The target is a bacterial YtkA-like domain-containing protein.

Target sequence: MNTLEVALERGQTAFRPGEEVRGTASWSLEEPPKAVEVRLYWHTQGKGDQDVEVVETTVLPGPGQMDRREFRFRLPEGPYSFSGKLISLLWAIEVVASPGDMAGRAGIVVSPSGREVVIGRPEGS

Starting nanobody, numbered sequentially along the chain: QVQLQESGGGLVQAGGSLRLSCAAAGRTLSNFAVGWFRQAPGKEREFVGTMIWGVGYTYYADSVKGRFIISRDNAKNTVYLQMNSLKPEDTAVYYCAATEELNFDEDDFDYWGQGTQVTVSS

Computed backbone of the complex, before any changes:
């Protein structure tokens, strides 16, 4: 049984651009990993091709089969978390173990208000 | 009505940089997707990149990804195209375009500027 988890400091999931996100990556794996890394990324969901951007990666040195490591990332100026009629953009932090690409994730919101931006008109013309 | 006006075109040496501007009048672009297109003589107009203004999301054609950067200035109601590491193949008339239809179909732009010439010499 393989488990991986990202836990955010104080349970905070909403952030402004430029803020620092802190947390703990933890895992318990059936076999020792060759590598474990923590990624800050965003991706789009919805119509059209999926767009993905890994903004920053932290490689965790000497990872154990069962382990817990702190991480921190400084958020860039954008893009913001948003939802629209056709596509949405979602930010997340993931811990990934290799081989096998086993992963755990925590979603976050990045925006000036701390709430995802709603775009597009609810009533069209 | 939205009226778009490009500026900042000119002659630049290969490897150089140039920044184009697209200023809007009539309505704020904050509710628009704004795109850049270009057309070289004898060729079809091609997509360069787009920005969904209010959230800062940008998407680029593969041919310019990593070299061109779209940005905005809310106070000036203006979108910029920063063009770096320019190549002779980038020579074209550059157009900005805008649409309130916030989708990624390159053909859905409703409002167009007059164009600005960019010439890259070797």
């Amino acid at each position: 049984m393989n488990t991986l988890e990202v836990a955010l400091e104080r349970g905070q999931t909403a952030f402004r651009p430029g803020e620092e996100v802190r947390g703990t990556a933890s895992w318990s794996l059936e076999e020792p990993p060759k590598a474990v890394e923590v990624r800050l990324y965003w991706h789009t969901q919805g119509k059209g091709d999926q767009d993905v951007e890994v903004v920053e990666t932290t490689v965790l040195p000497g990872p154990g089969q069962m382990d817990r490591r702190e991480f921190r990332f400084r958020l860039p100026e954008g893009p913001y978390s948003f939802s629209g009629k056709l596509i949405s953009l979602l930010w997340a932090i993931e811990v990934v173990a290799s081989p096998g690409d086993m992963a755990g994730r925590a979603g976050i919101v990045v925006s000036p208000s701390g709430r995802e931006v709603v775009i597009g008109r609810p009533e069209g013309s | 009505q939205v009226q778009l006006q490009e500026s900042g075109g000119g002659l630049v040496q290969a490897g150089g940089s140039l920044r184009l501007s697209c200023a809007a009048a009539g309505r704020t672009l904050s509710n628009f997707a704004v795109g850049w297109f270009r057309q070289a003589p004898g060729k079809e107009r091609e997509f360069v990149g787009t920005m969904i203004w209010g959230v800062g999301y940008t998407y680029y054609a593969d041919s310019v990804k990593g070299r061109f950067i779209i940005s905005r200035d809310n106070a000036k109601n203006t979108v910029y195209l920063q063009m770096n590491s320019l190549k002779p193949e980038d020579t074209a008339v550059y157009y900005c375009a805008a649409t309130e239809e916030l989708n990624f179909d390159e053909d859905d732009f409703d409002y167009w500027g007059q164009g600005t010439q960019v010439t890259v010499s070797s």

All structures and effects on binding described here were computed by a prediction model, and none was measured in the laboratory.

Round 1 introduced G56L in the nanobody's CDR2, where the glycine had only grazed target P79. Predicted affinity increased greatly, and the variant became the working design. The leucine packed against target Y80, probably supplying hydrophobic contact that a residue without a side chain could not.

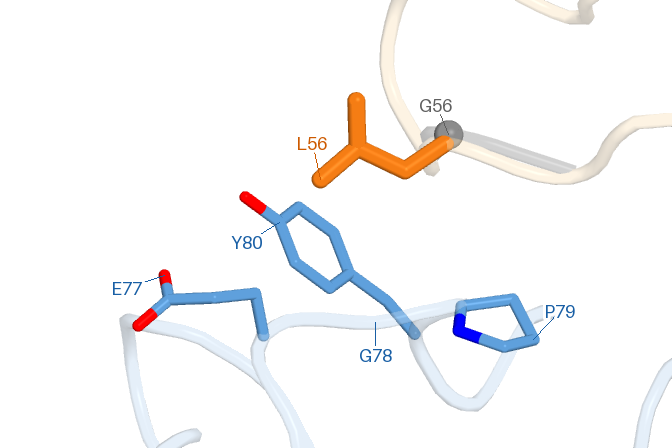
G56L beside target E77, G78, P79 and Y80, with the old residue in gray, the new one in orange and target residues in blue. Throughout, dashed lines are the polar contacts of just the one model drawn; the text follows the consensus of the predictions, so the two can differ.

Round 2 tested V55M in CDR2. The valine formed a backbone-to-backbone hydrogen bond with target Y80 and packed against target Y80, F82 and V117. Predicted binding was much weaker, and valine was kept. Methionine preserved these interactions, but the nanobody shifted, bringing its I52 against target F82 and its E101 against target R121. The longer side chain may have fitted only by displacing the binder from a more favorable position.

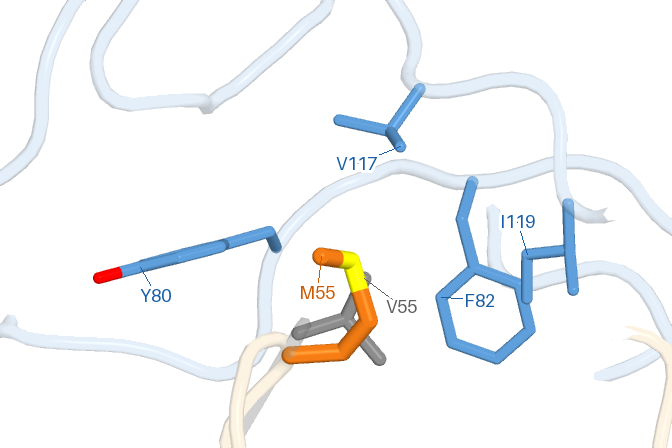
V55M with target Y80, F82, V117 and I119.

In round 3, T58D replaced a CDR2 threonine that lay at the edge of contact with target D51. Predicted affinity decreased, and the mutation was dropped. The aspartate made equally marginal contact, so packing did not explain the change, although repulsion between the two carboxylates may have contributed.

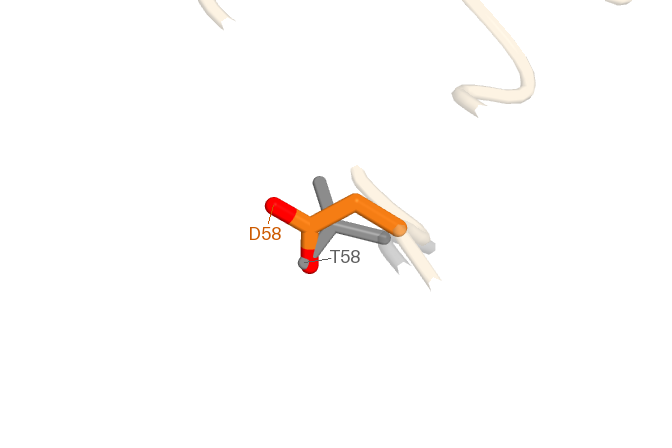
T58D, with no target residue near enough to be drawn.

Round 4 placed V55R at the valine that lay against target Y80, F82 and V117. The mutation was predicted to diminish binding sharply and was discarded. No reliable binding pose emerged, so new contacts could not be assigned. A long, charged side chain was probably ill suited to these aromatic and aliphatic neighbors.

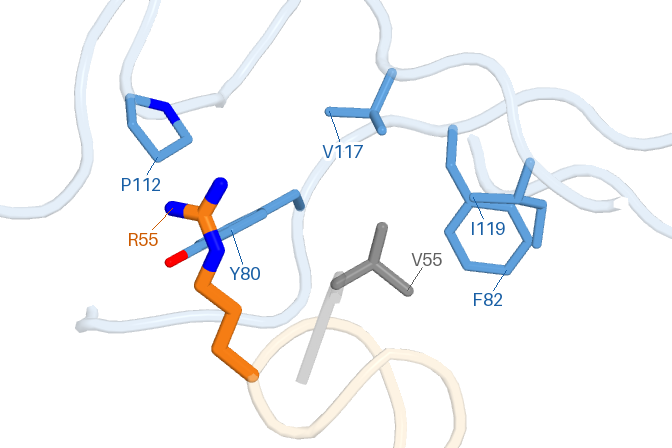
V55R superimposed on the working design's pose, with target Y80, F82, P112, V117 and I119.

Round 5 introduced L56E, exchanging the leucine that rested on target Y80. Predicted binding was greatly reduced, and leucine stayed. The model could not place this variant with confidence. Glutamate would have put a charge where hydrophobic packing had been, near the acidic target E77, and either feature could have been unfavorable.

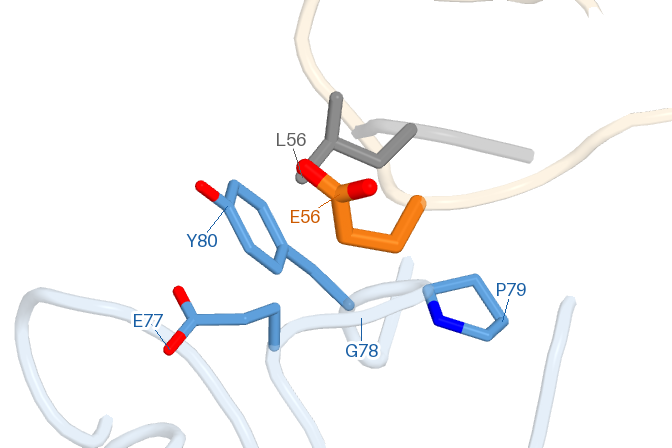
L56E superimposed on the working design's pose, with target E77, G78, P79 and Y80.

In round 6, V55K again altered the valine in contact with target Y80, F82 and V117. Predicted affinity decreased steeply, leaving the working design as it was. As with arginine, the arrangement of the complex was uncertain. Lysine likely shared the same drawbacks of excess length and a charge that is costly to bury.

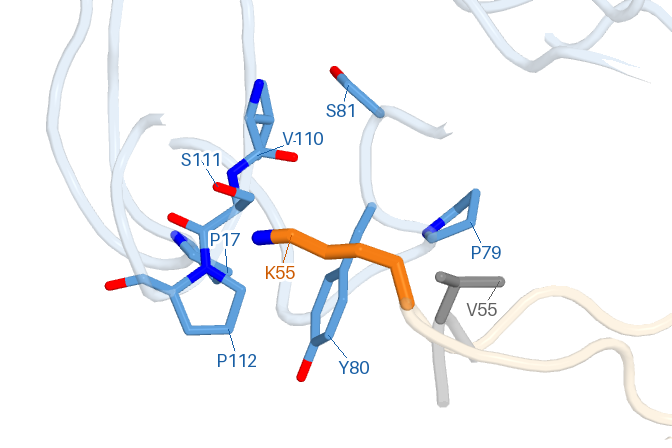
V55K superimposed on the working design's pose, with target P79, Y80, S81 and P112 among the residues drawn.

Round 7 tested Y57T in CDR2. The tyrosine packed against target W42, T44, F82 and L89 and formed a hydrogen bond with target D51. Predicted binding was far weaker, so tyrosine was retained. The variant had no dependable pose. Threonine also carries a hydroxyl, but it was presumably too short to span this largely hydrophobic strand surface or to reach the aspartate.

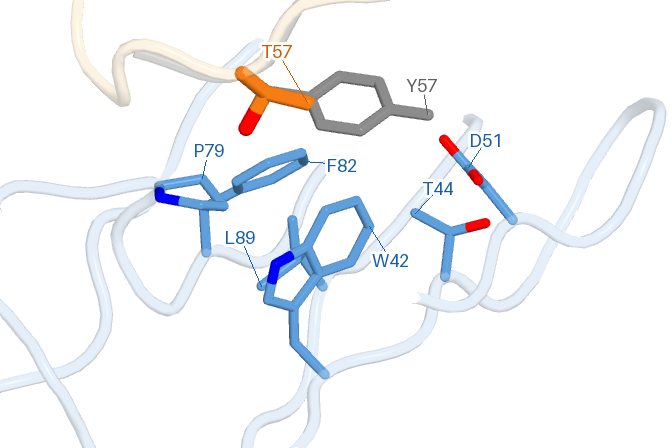
Y57T superimposed on the working design's pose, with target W42, T44, D51, P79, F82 and L89.

Round 8 combined N103D and D108S in CDR3. Neither original residue touched the target consistently in the working design, although N103 had lain against target L86 in the starting complex. The pair was predicted to boost binding, and both mutations were carried forward. D103 packed against target L86, whereas S108 made no stable contact. The L86 contact may have helped, as may moving a negative charge within the loop, but neither mutation was tested alone.

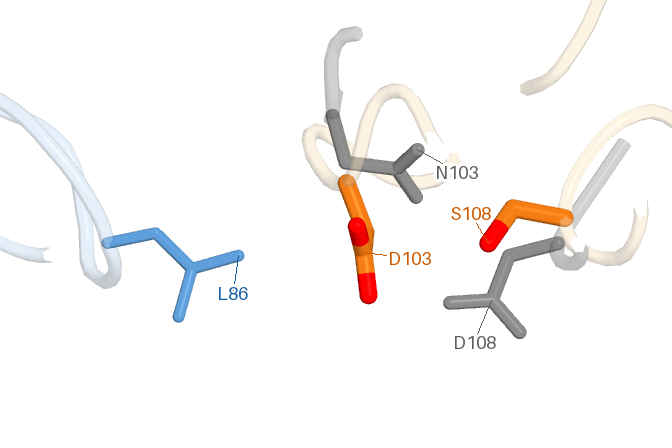
The N103D and D108S variant, with target L86.

In round 9, L56V shortened the leucine, which by then contacted both G78 and Y80 of the target. Predicted binding was reduced, and the mutation was not adopted. Valine still touched Y80 but no longer reached G78, suggesting that length mattered here as well as hydrophobicity.

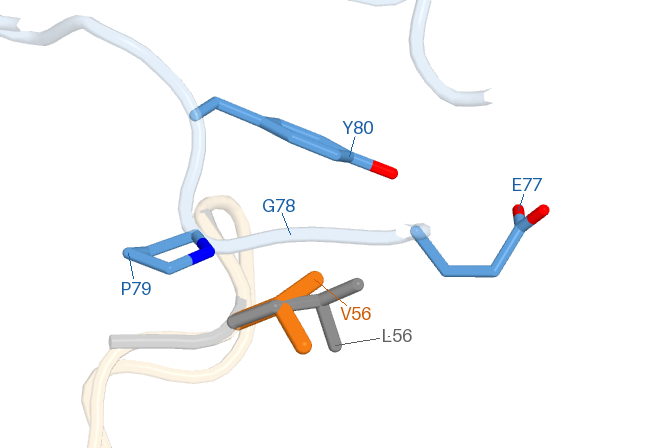
L56V with target E77, G78, P79 and Y80.

Round 10 tested V55L at the valine that hydrogen-bonded to the target Y80 backbone and packed against target Y80, F82 and V117. Predicted affinity decreased, and valine remained. Leucine kept these interactions and also reached target I119, while binder I52 lost its own contact with that residue. Binder L56 and Y57 gained contacts with target E77 and P79, respectively. Even a modestly larger side chain thus appeared to disturb the fit of CDR2, despite touching more of the target.

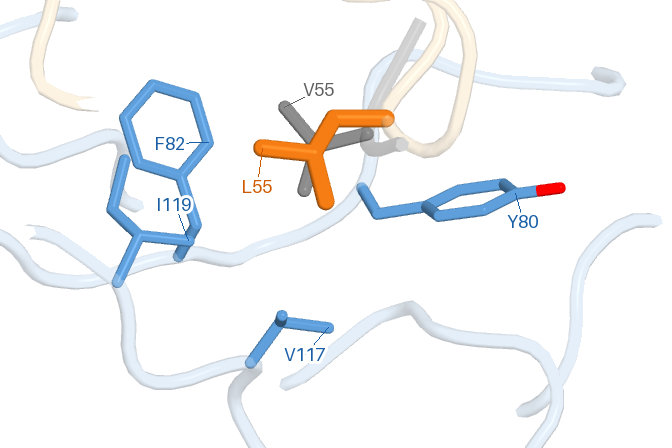
V55L with target Y80, F82, V117 and I119.

Round 11 introduced L56Y in place of the leucine lying on target G78 and Y80. Predicted binding was weaker, and the variant was set aside. The tyrosine packed against target E77 and G78 but not Y80, and binder I52 lost contact with target I119. The rigid ring probably could not occupy the space beside Y80 that suited leucine.

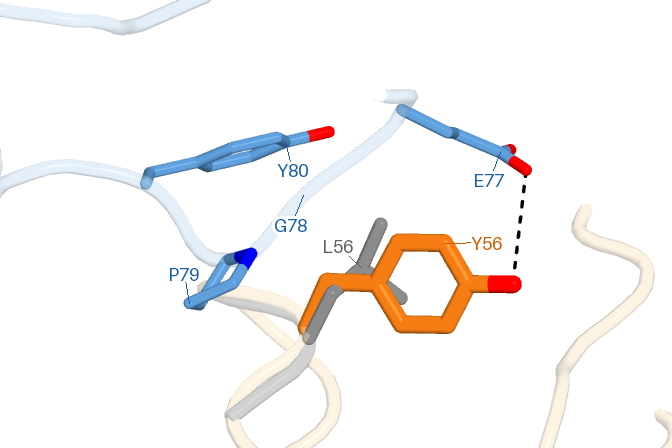
L56Y with target E77, G78, P79 and Y80.

In round 12, L56F replaced the same leucine, in contact with target G78 and Y80. This mutation was also predicted to diminish binding and was not kept. Like tyrosine, phenylalanine lay against target E77 and G78 and left Y80. The shared behavior pointed to the size and shape of the ring, rather than the tyrosine hydroxyl, as the likely difficulty.

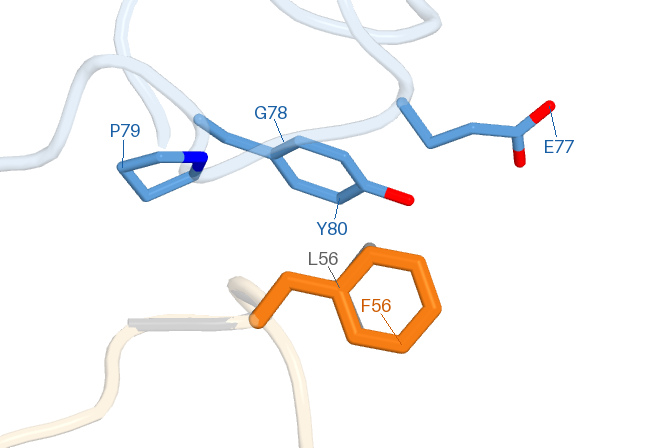
L56F with target E77, G78, P79 and Y80.

Round 13 tested G54E at a CDR2 glycine that only brushed target Y80. Predicted affinity increased, and the mutation joined the working design. The glutamate packed against target V117, presumably through its methylene groups, and binder D103 in CDR3 formed a salt bridge with target K47. Either the direct contact or this more distant ion pair could have contributed to the gain.

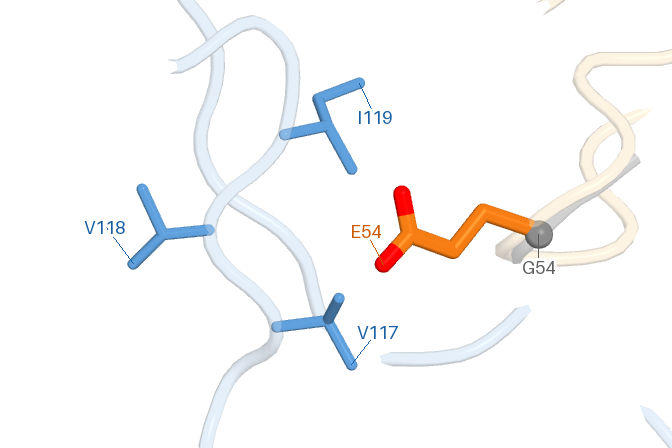
G54E with target V117, V118 and I119.

Round 14 introduced L102H in CDR3, where the leucine packed against target I119. Predicted binding was essentially unchanged, and the working design kept leucine. Histidine also rested on I119, which suggested that this contact tolerated a more polar side chain of comparable size.

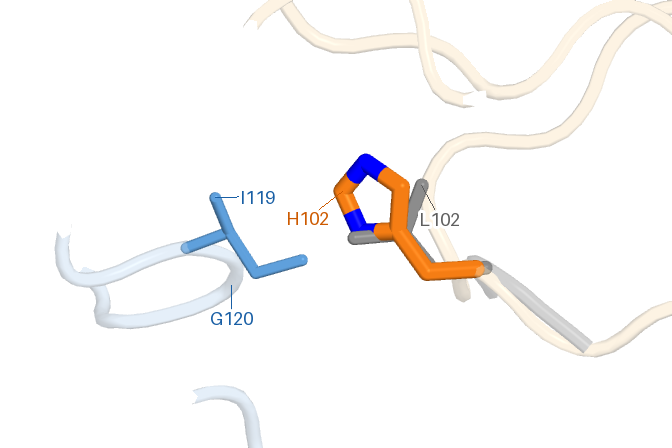
L102H with target I119 and G120.

Round 15 paired F32Y in CDR1 with L102H. The phenylalanine had no persistent contact with the target, while the leucine touched target I119. Predicted affinity stayed about level, and neither mutation was retained. H102 maintained the I119 contact and Y32 remained off the interface, so its added hydroxyl apparently found no partner on the target.

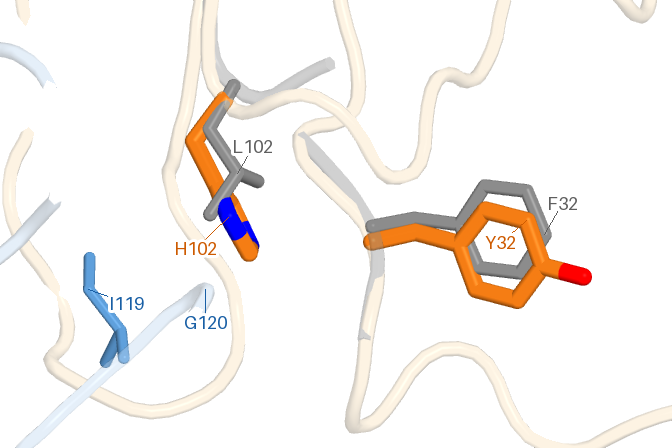
The F32Y and L102H variant, with target I119 and G120.

In round 16, A33V in CDR1 accompanied L102H. Of the original residues, only the leucine consistently met the target, at I119. The pair had little effect on predicted binding and was not carried forward. H102 again packed against I119, and V33 made no lasting contact. Binder F104 came to rest on target I87, but this addition brought no evident net benefit.

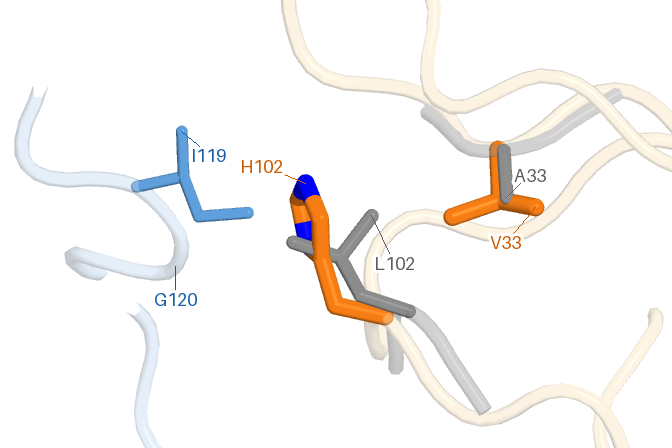
The A33V and L102H variant, with target I119 and G120.

Round 17 combined L102H with E106S, changing the leucine on target I119 and a CDR3 glutamate that did not regularly touch the target. Predicted binding was about the same, and the working design was left unaltered. Histidine preserved the I119 contact, and serine stayed clear of the target. The charge at binder position 106 therefore seemed to matter little.

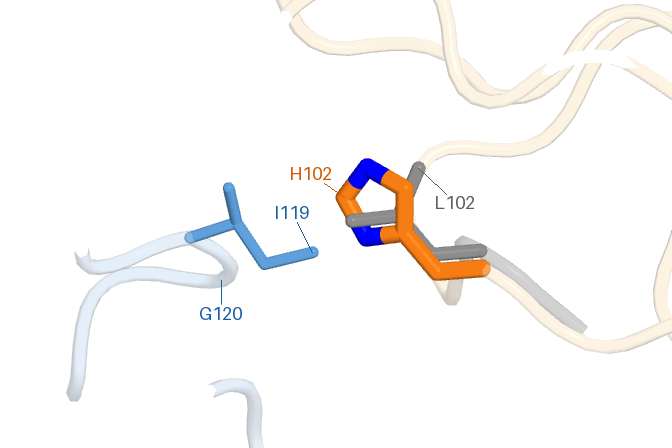
L102H in the variant also carrying E106S, with target I119 and G120.

Round 18 introduced A33T and L56G. The alanine had no stable target contact, whereas the leucine packed against target G78 and Y80. Predicted affinity decreased greatly, and both mutations were discarded. T33 stayed off the interface, and G56 merely skimmed target P79. Binder Y57 also lost a contact it had acquired with target I87, and the salt bridge from binder D103 to target K47 disappeared. Given round 1, removal of the leucine was the likelier cause, although an effect of A33T could not be excluded.

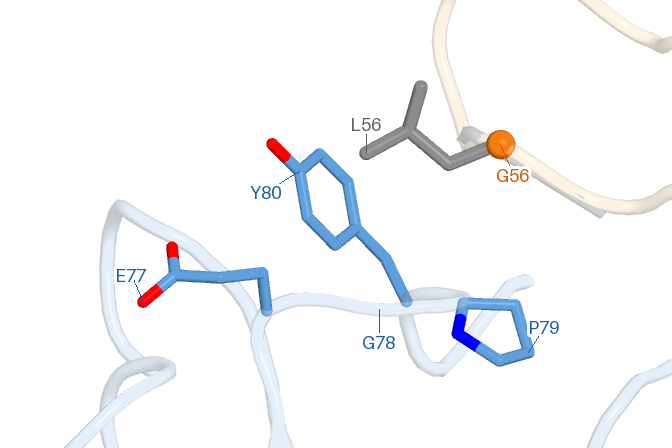
L56G in the variant also carrying A33T, with target E77, G78, P79 and Y80.

The best design overall was the one reached in round 13, carrying G54E, G56L, N103D and D108S. Its predicted binding was much stronger than that of the starting nanobody, and its interface was modelled with confidence.

Final sequence: QVQLQESGGGLVQAGGSLRLSCAAAGRTLSNFAVGWFRQAPGKEREFVGTMIWEVLYTYYADSVKGRFIISRDNAKNTVYLQMNSLKPEDTAVYYCAATEELDFDEDSFDYWGQGTQVTVSS

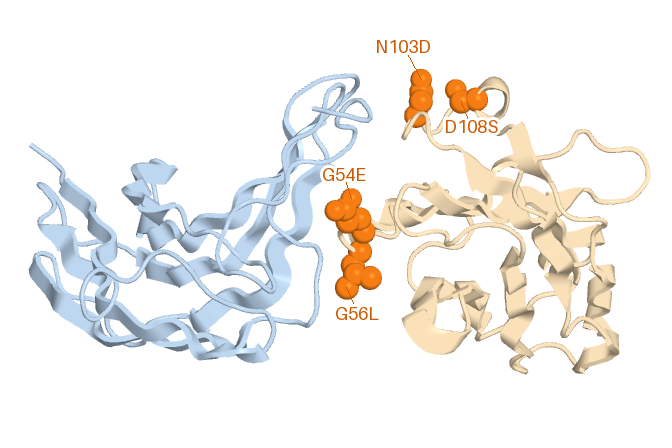
The whole final complex, with the target in pale blue, the nanobody in pale orange and side chains that differ from the start as orange spheres.

Overall, the predictions favored a binder whose CDR2 closely fitted the target's largely hydrophobic surface around Y80 and F82, with binder positions 55 to 57 carrying the interface. Position 55 favored a compact valine against target Y80, F82 and V117, with its backbone hydrogen-bonded to Y80. Position 56 favored leucine, long enough to touch target G78 while staying on Y80. Position 57 favored tyrosine, which covered target W42, T44, F82, I87 and L89 and hydrogen-bonded to D51.

Around this core, the favored design placed glutamate at binder position 54 against target V117, and aspartate at 103 against target L86 and paired with target K47. Target I119 was covered by binder I52 and by position 102, where leucine and histidine served about equally. The mutations tried at binder positions 32 and 106, and valine at 33, offered no predicted advantage. The predictions argued against longer or positively charged side chains at 55, against glycine, valine, glutamate or aromatic rings at 56, against shrinking the tyrosine at 57, and against aspartate at 58 near target D51.